Scientist: A phenylalanine on one helix marks this site on the Rap1a immunity protein domain-containing protein from Aestuariivirga litoralis. Both chains are numbered sequentially, with no antibody scheme.

The target is: MSQSGVMTGADLLDICQPQTIDPVYRLKLSECTGYIIGVSDTFDCKNKALGFNWDSARFNNQQKLVATVIEWMHFHPNYLHYQASGLVASALAGTYPCPSSIAGQ

The starting nanobody is: QVQLVESGGGLVQAGGSLRLSCAASGRTSDISSMGWFRQAPGKEREFVAVVRLRVDNTDYAHSVKGRFTISRDNAKNTVYLQMNSLKPEDTAVYYCAVLLRLGLLKMKLYWGQGTQVTVSS

This is the structural model for those sequences.
Amino acid sequence: MSQSGVMTGADLLDICQPQTIDPVYRLKLSECTGYIIGVSDTFDCKNKALGFNWDSARFNNQQKLVATVIEWMHFHPNYLHYQASGLVASALAGTYPCPSSIAGQ
Amino acid sequence: QVQLVESGGGLVQAGGSLRLSCAASGRTSDISSMGWFRQAPGKEREFVAVVRLRVDNTDYAHSVKGRFTISRDNAKNTVYLQMNSLKPEDTAVYYCAVLLRLGLLKMKLYWGQGTQVTVSS
């Protein structure tokens, strides 16, 4: 994590893939998981703000959710210098789109 | 380790179509996503399309939505990119990319050698 306190997508991706010999290996994995799950809890199809929402009813496995966000980040390398929270939100919105019928309510 | 072989590139007039193929071999059971990037002369390599196996969905760069379609044949570990309504700005080297799972959360992109697509006006 950078000393500026602003976590970029690149910073988050590094935290999510620590070397096994890193003395804080498990702490970094916990931080990665907590960050991504924390963002995932902020919006759903009925409670959108800032232009983001996602279908949280499709979340059935935290490990799968975290892996899916990491996957998205590898396919969007040009965006990794932006703030990590926005990238996680983008990954979730793109991966778990809300049904159109809910958006019409 | 995974090996990627692209094919299907070539020269085509604007408005035409091409279909790219990429066959993966080796450690194919660990593939989590397959997709395409492209690189035009003097530009950075950019995302084009991906099919994600974990969540079984597809995604596209805005510039190709509605014109390009990604699909795959699981039995052959092959991904396809159908490119319709081609424009001169689609001219680029197209690279197949696969994302391998190396650990619980550790992943790495592997690249093909690229295939040239040239769209004349």

How does it meet that ring?

Colleague: The target's F75 lies against the nanobody's framework residues F37 and F47, along with S33, V50, L99 and L109. All structures and binding effects here are computed, and only experiments could confirm them.

Scientist: What does the substitution M107K do in the nanobody's CDR3?

Colleague: It is predicted to impair binding severely. The methionine rests against the target's A67, I70 and E71, and its backbone hydrogen-bonds to Q17. The lysine mutant has no reliable placement, perhaps because a charge suits that partly nonpolar patch poorly.

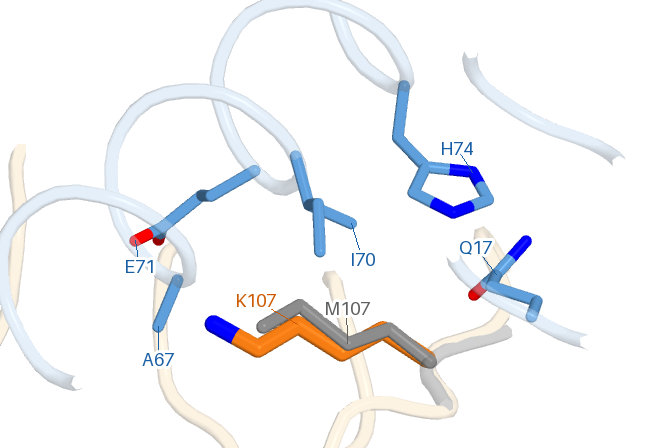
M107K beside target Q17, A67, I70 and E71, with the old side chain gray, the new one orange and target residues blue. Throughout, dashed lines are the polar contacts of just the one model drawn; some don't hold up in repeat predictions, and the text doesn't count them.

Scientist: And M107H?

Colleague: The calculation strongly disfavors it, again leaving the pose uncertain. A rigid, polar ring probably cannot follow the target's A67 and I70 as flexible methionine does.

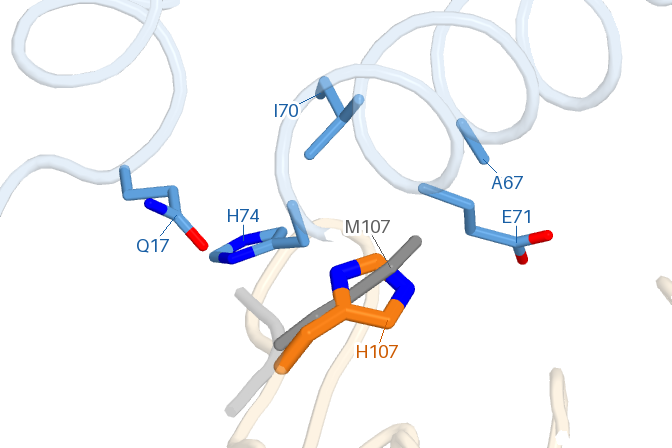
M107H beside target Q17, A67, I70 and E71.

Scientist: What about L105V, in the same loop?

Colleague: It scores below the baseline, still the starting design. Leucine covers the target's V66, A67 and I70, while the shorter valine reaches only I70, presumably burying less hydrophobic surface.

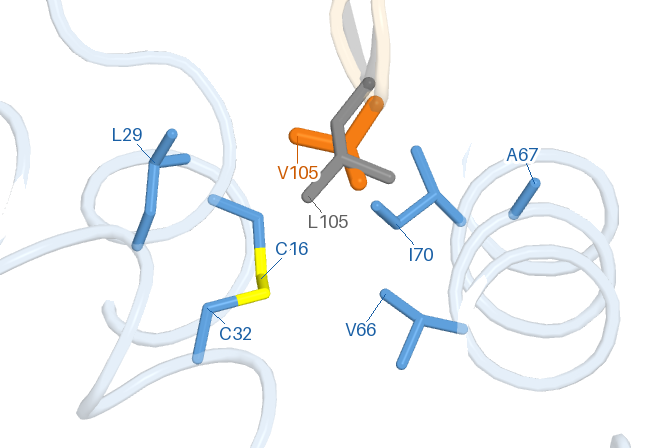
L105V beside target V66, A67 and I70.

Scientist: How does L105G fare?

Colleague: Far below the baseline, with no dependable pose. Glycine offers no side chain to the target's V66, A67 and I70, and may also loosen the loop.

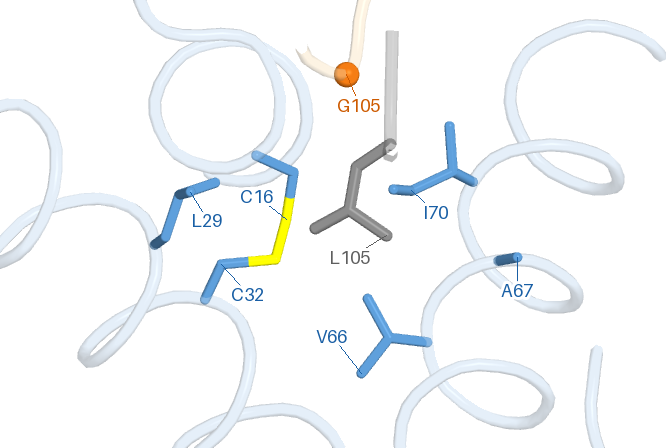
L105G beside target V66, A67 and I70.

Scientist: What happens with L109Y, later in CDR3?

Colleague: Predicted binding is greatly impaired. Leucine nestles against the target's H74 and F75, whereas the tyrosine mutant cannot be placed with confidence. The ring may be too bulky there.

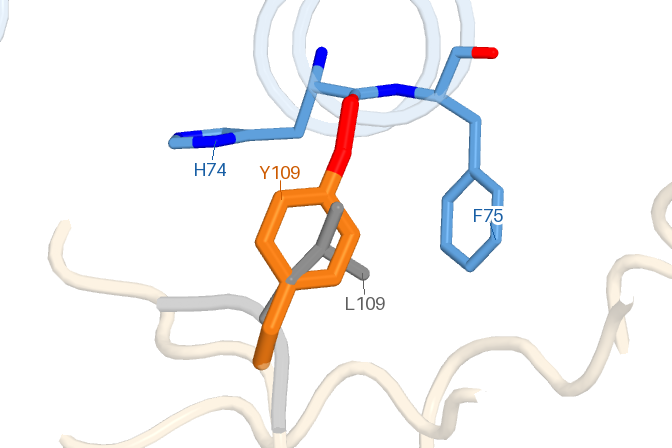
L109Y beside target H74 and F75.

Scientist: And L109N?

Colleague: It scores level with the baseline. Asparagine trades leucine's packing for a hydrogen bond to the target's H74 backbone. Elsewhere, the nanobody's R52 gains a salt bridge to E71 and a bond to T68, and its A97 meets F75, but its N57 lets go of T95. These changes may offset each other, and leucine stays.

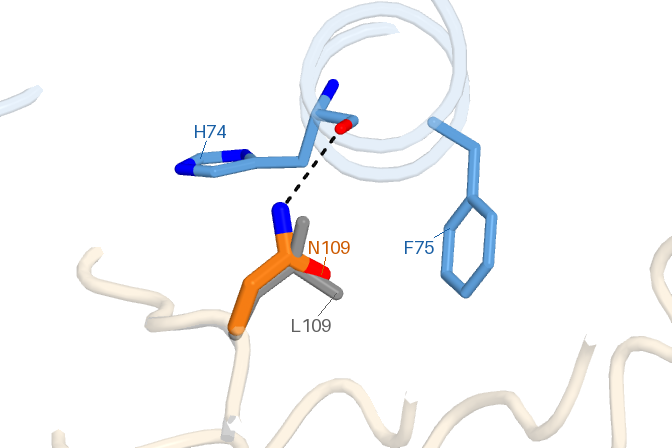
L109N beside target H74 and F75.

Scientist: What does N57Q do in CDR2?

Colleague: The calculation favors it, so it becomes the baseline. Asparagine hydrogen-bonds to the target's T95 backbone, and glutamine's extra length appears to bring the G94 backbone within reach too. The nanobody's R52 also picks up T68 and W72, though its S33 loses packing against E71.

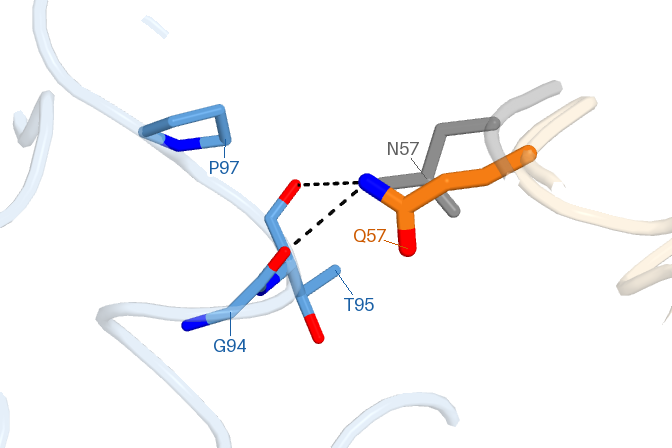
N57Q beside target G94, T95 and P97.

Scientist: And R52Y, also in CDR2?

Colleague: It is predicted to improve binding and joins N57Q in the baseline. Arginine hydrogen-bonds to the target's T95 and the T68 backbone, and touches W72. Tyrosine gives up those bonds and lies against E71, W72 and T95, suggesting that a ring fits this surface better.

Its neighbors shift too. The nanobody's V55 leaves T95 for Y96 and makes a backbone hydrogen bond to R58, while its Q57 exchanges the G94 and T95 bonds for contact with P97.

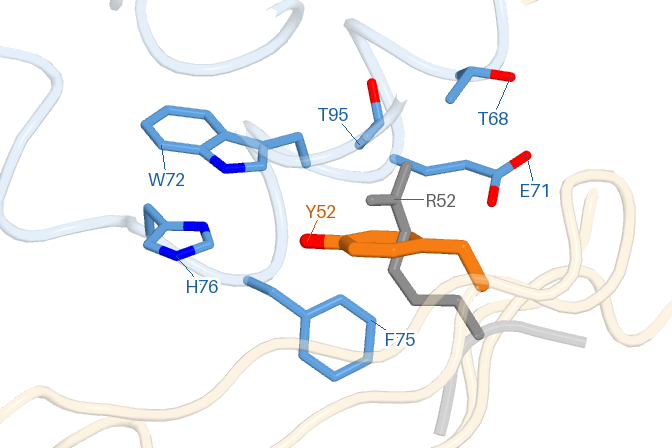
R52Y beside target T68, E71, W72 and T95.

Scientist: How about M34A in CDR1?

Colleague: Predicted binding is essentially unchanged, so methionine remains. Either side chain only grazes the target's F75, leaving little at the interface to gain or lose.

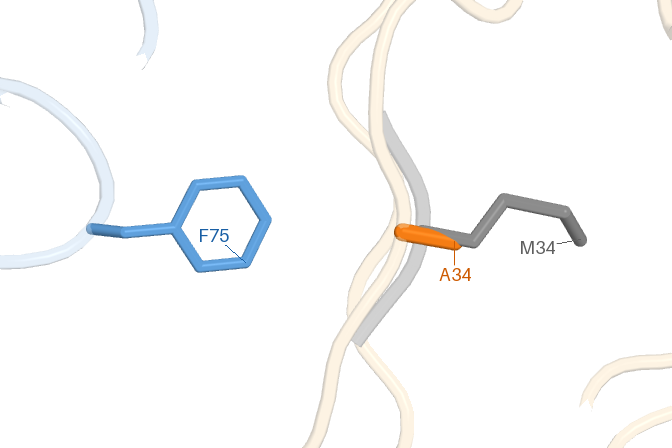
M34A beside target F75.

Scientist: What about S32D, in that loop?

Colleague: It is heavily disfavored by the calculation. Serine just brushes the target's E71, yet with aspartate no trustworthy pose emerges. Repulsion between neighboring carboxylates is a plausible cause.

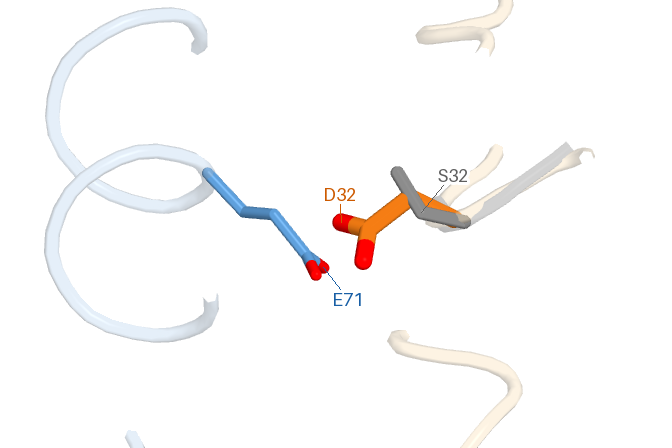
S32D laid onto the earlier design's pose, beside target E71.

Scientist: Back in CDR2, what does Y52F do?

Colleague: It scores about the same, and tyrosine is kept. Phenylalanine retains contact with the target's E71, W72 and T95, while the nanobody's D59 gains a hydrogen bond to W72. The ring seems to matter more than its hydroxyl.

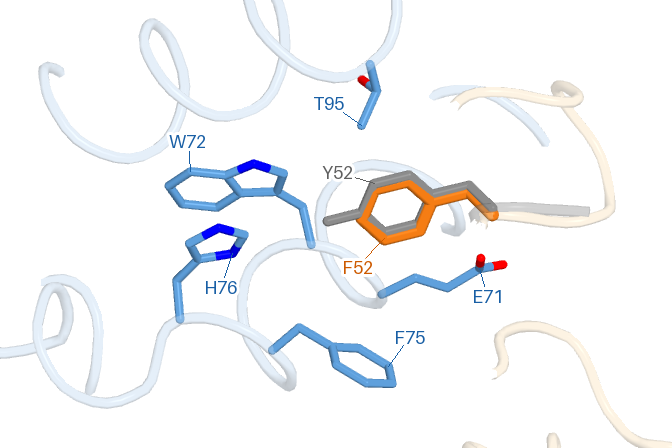
Y52F beside target E71, W72 and T95.

Scientist: And L105Y in CDR3?

Colleague: This mutant scores above the baseline and replaces it. Tyrosine keeps leucine's contacts with the target's V66, A67 and I70 and extends to L29 and Q63. Its backbone also takes over the Q17 hydrogen bond from the nanobody's M107. The broader coverage probably explains the gain.

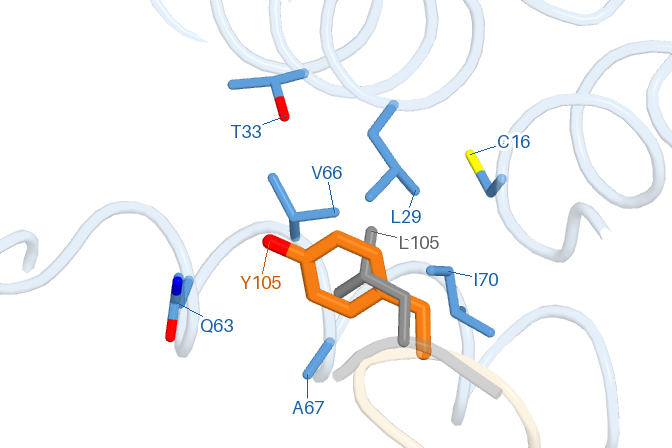
L105Y beside target L29, Q63, V66, A67 and I70.

Scientist: What does Y105R do?

Colleague: It is predicted to impair binding, so tyrosine stays. Arginine still reaches the target's L29, V66 and I70 and adds hydrogen bonds to T33 and Q63, but loses A67 and the backbone bond to Q17. A slender, charged chain seems a poorer cover for this largely nonpolar patch.

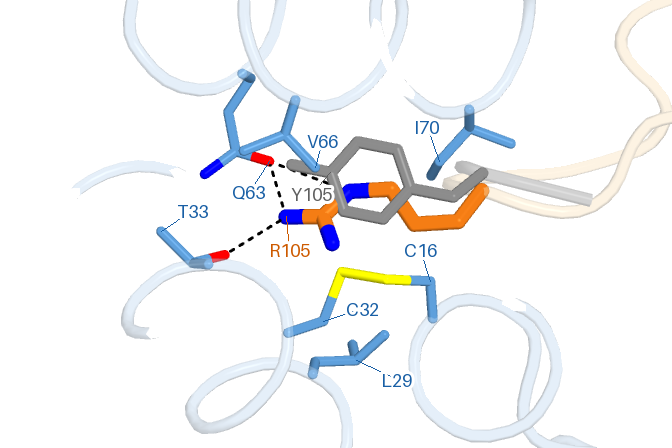
Y105R beside target L29, T33, Q63, V66 and I70.

Scientist: And next door, K106R?

Colleague: The calculation has no real preference, and lysine remains. Lysine skims the target's Q17 and Q19, while arginine settles against Q17. The backbone bond to Q17 merely passes from the nanobody's Y105 to its M107.

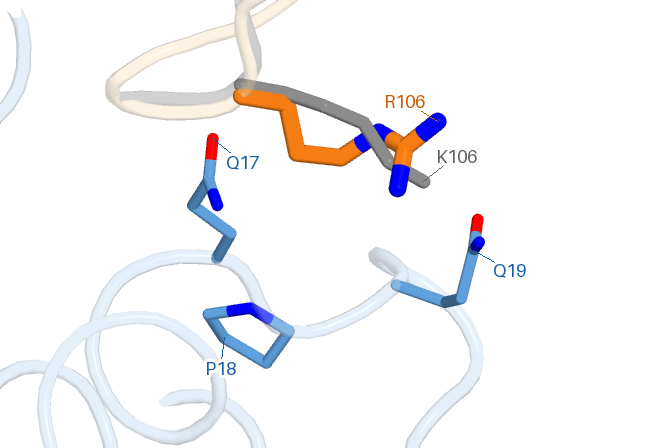
K106R beside target Q17 and Q19.

Scientist: How does S33Y fare in CDR1?

Colleague: It scores far below the baseline. Serine hydrogen-bonds to the target's E71 and touches F75, but the tyrosine mutant has no credible placement. A large ring probably crowds this spot and sacrifices that bond.

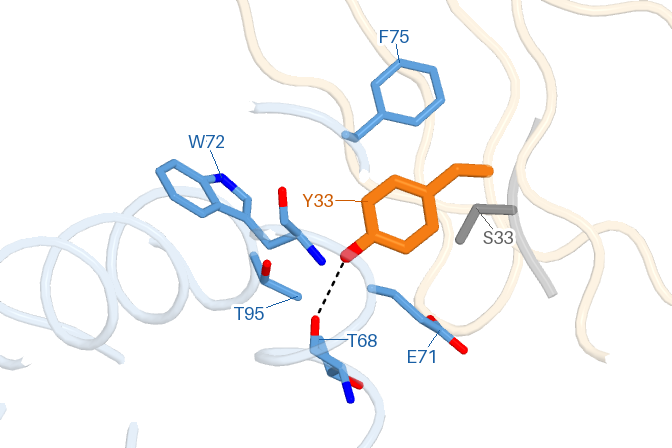
S33Y beside target E71 and F75.

Scientist: What about L109M in CDR3?

Colleague: It scores on a par with the baseline and is not carried forward. Methionine, similar in size and also hydrophobic, meets the target's H74 and F75 as leucine does. The nanobody's M107 loses a backbone bond to H74 at no evident cost.

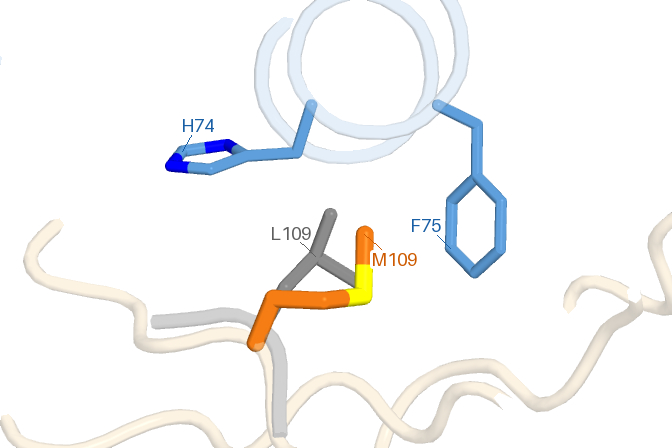
L109M beside target H74 and F75.

Scientist: And S32T in CDR1?

Colleague: Predicted binding hardly moves, so serine stays. In this baseline serine lies against the target's E71, and threonine keeps that contact and adds a hydrogen bond. The contacts do not explain why that brings no gain.

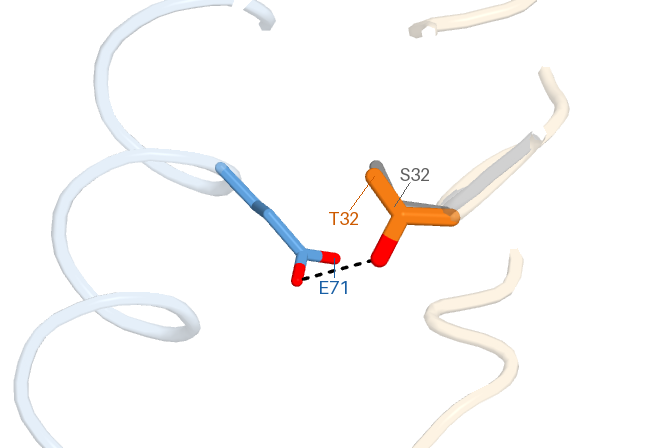
S32T beside target E71.

Scientist: Which design comes out best overall?

Colleague: The one carrying N57Q, R52Y and L105Y. It scores far above the start, and its interface is predicted with confidence.

Its sequence is: QVQLVESGGGLVQAGGSLRLSCAASGRTSDISSMGWFRQAPGKEREFVAVVYLRVDQTDYAHSVKGRFTISRDNAKNTVYLQMNSLKPEDTAVYYCAVLLRLGLYKMKLYWGQGTQVTVSS

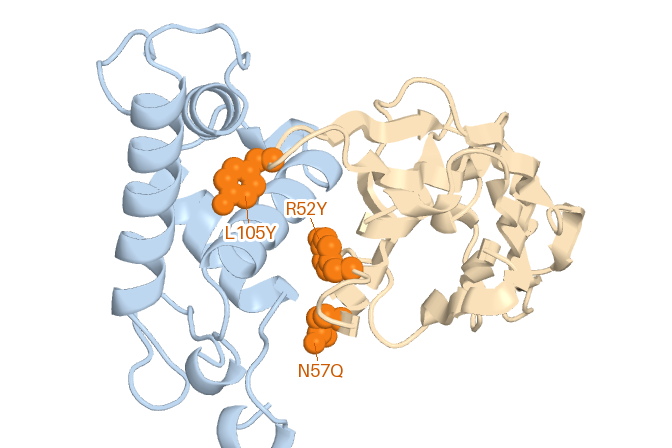
The final complex, with the target pale blue, the nanobody pale orange and side chains that differ from the start as orange spheres.

Scientist: So what does this target want from a binder?

Colleague: The predictions favor a mostly hydrophobic surround for the target's F75, supplied by the nanobody's F37, F47, V50, L99 and L109, though of these only L109 is varied. They favor aromatic rings at nanobody position 52, against E71, W72 and T95, and at 105, where tyrosine spans L29, Q63, V66, A67 and I70. Glutamine is preferred to asparagine at 57, although its contacts change with its neighbors.

Methionine at 107 and small serine at 33 are worth keeping. Position 109 accepts leucine, methionine or asparagine, 32 accepts serine or threonine, and 34 and 106 tolerate the substitutions tried.

The calculation argues against lysine or histidine at 107, small side chains or arginine at 105, tyrosine at 33 or 109, and aspartate at 32, beside the target's E71. Overall, it appears to reward well-fitted nonpolar coverage more consistently than added hydrogen bonds.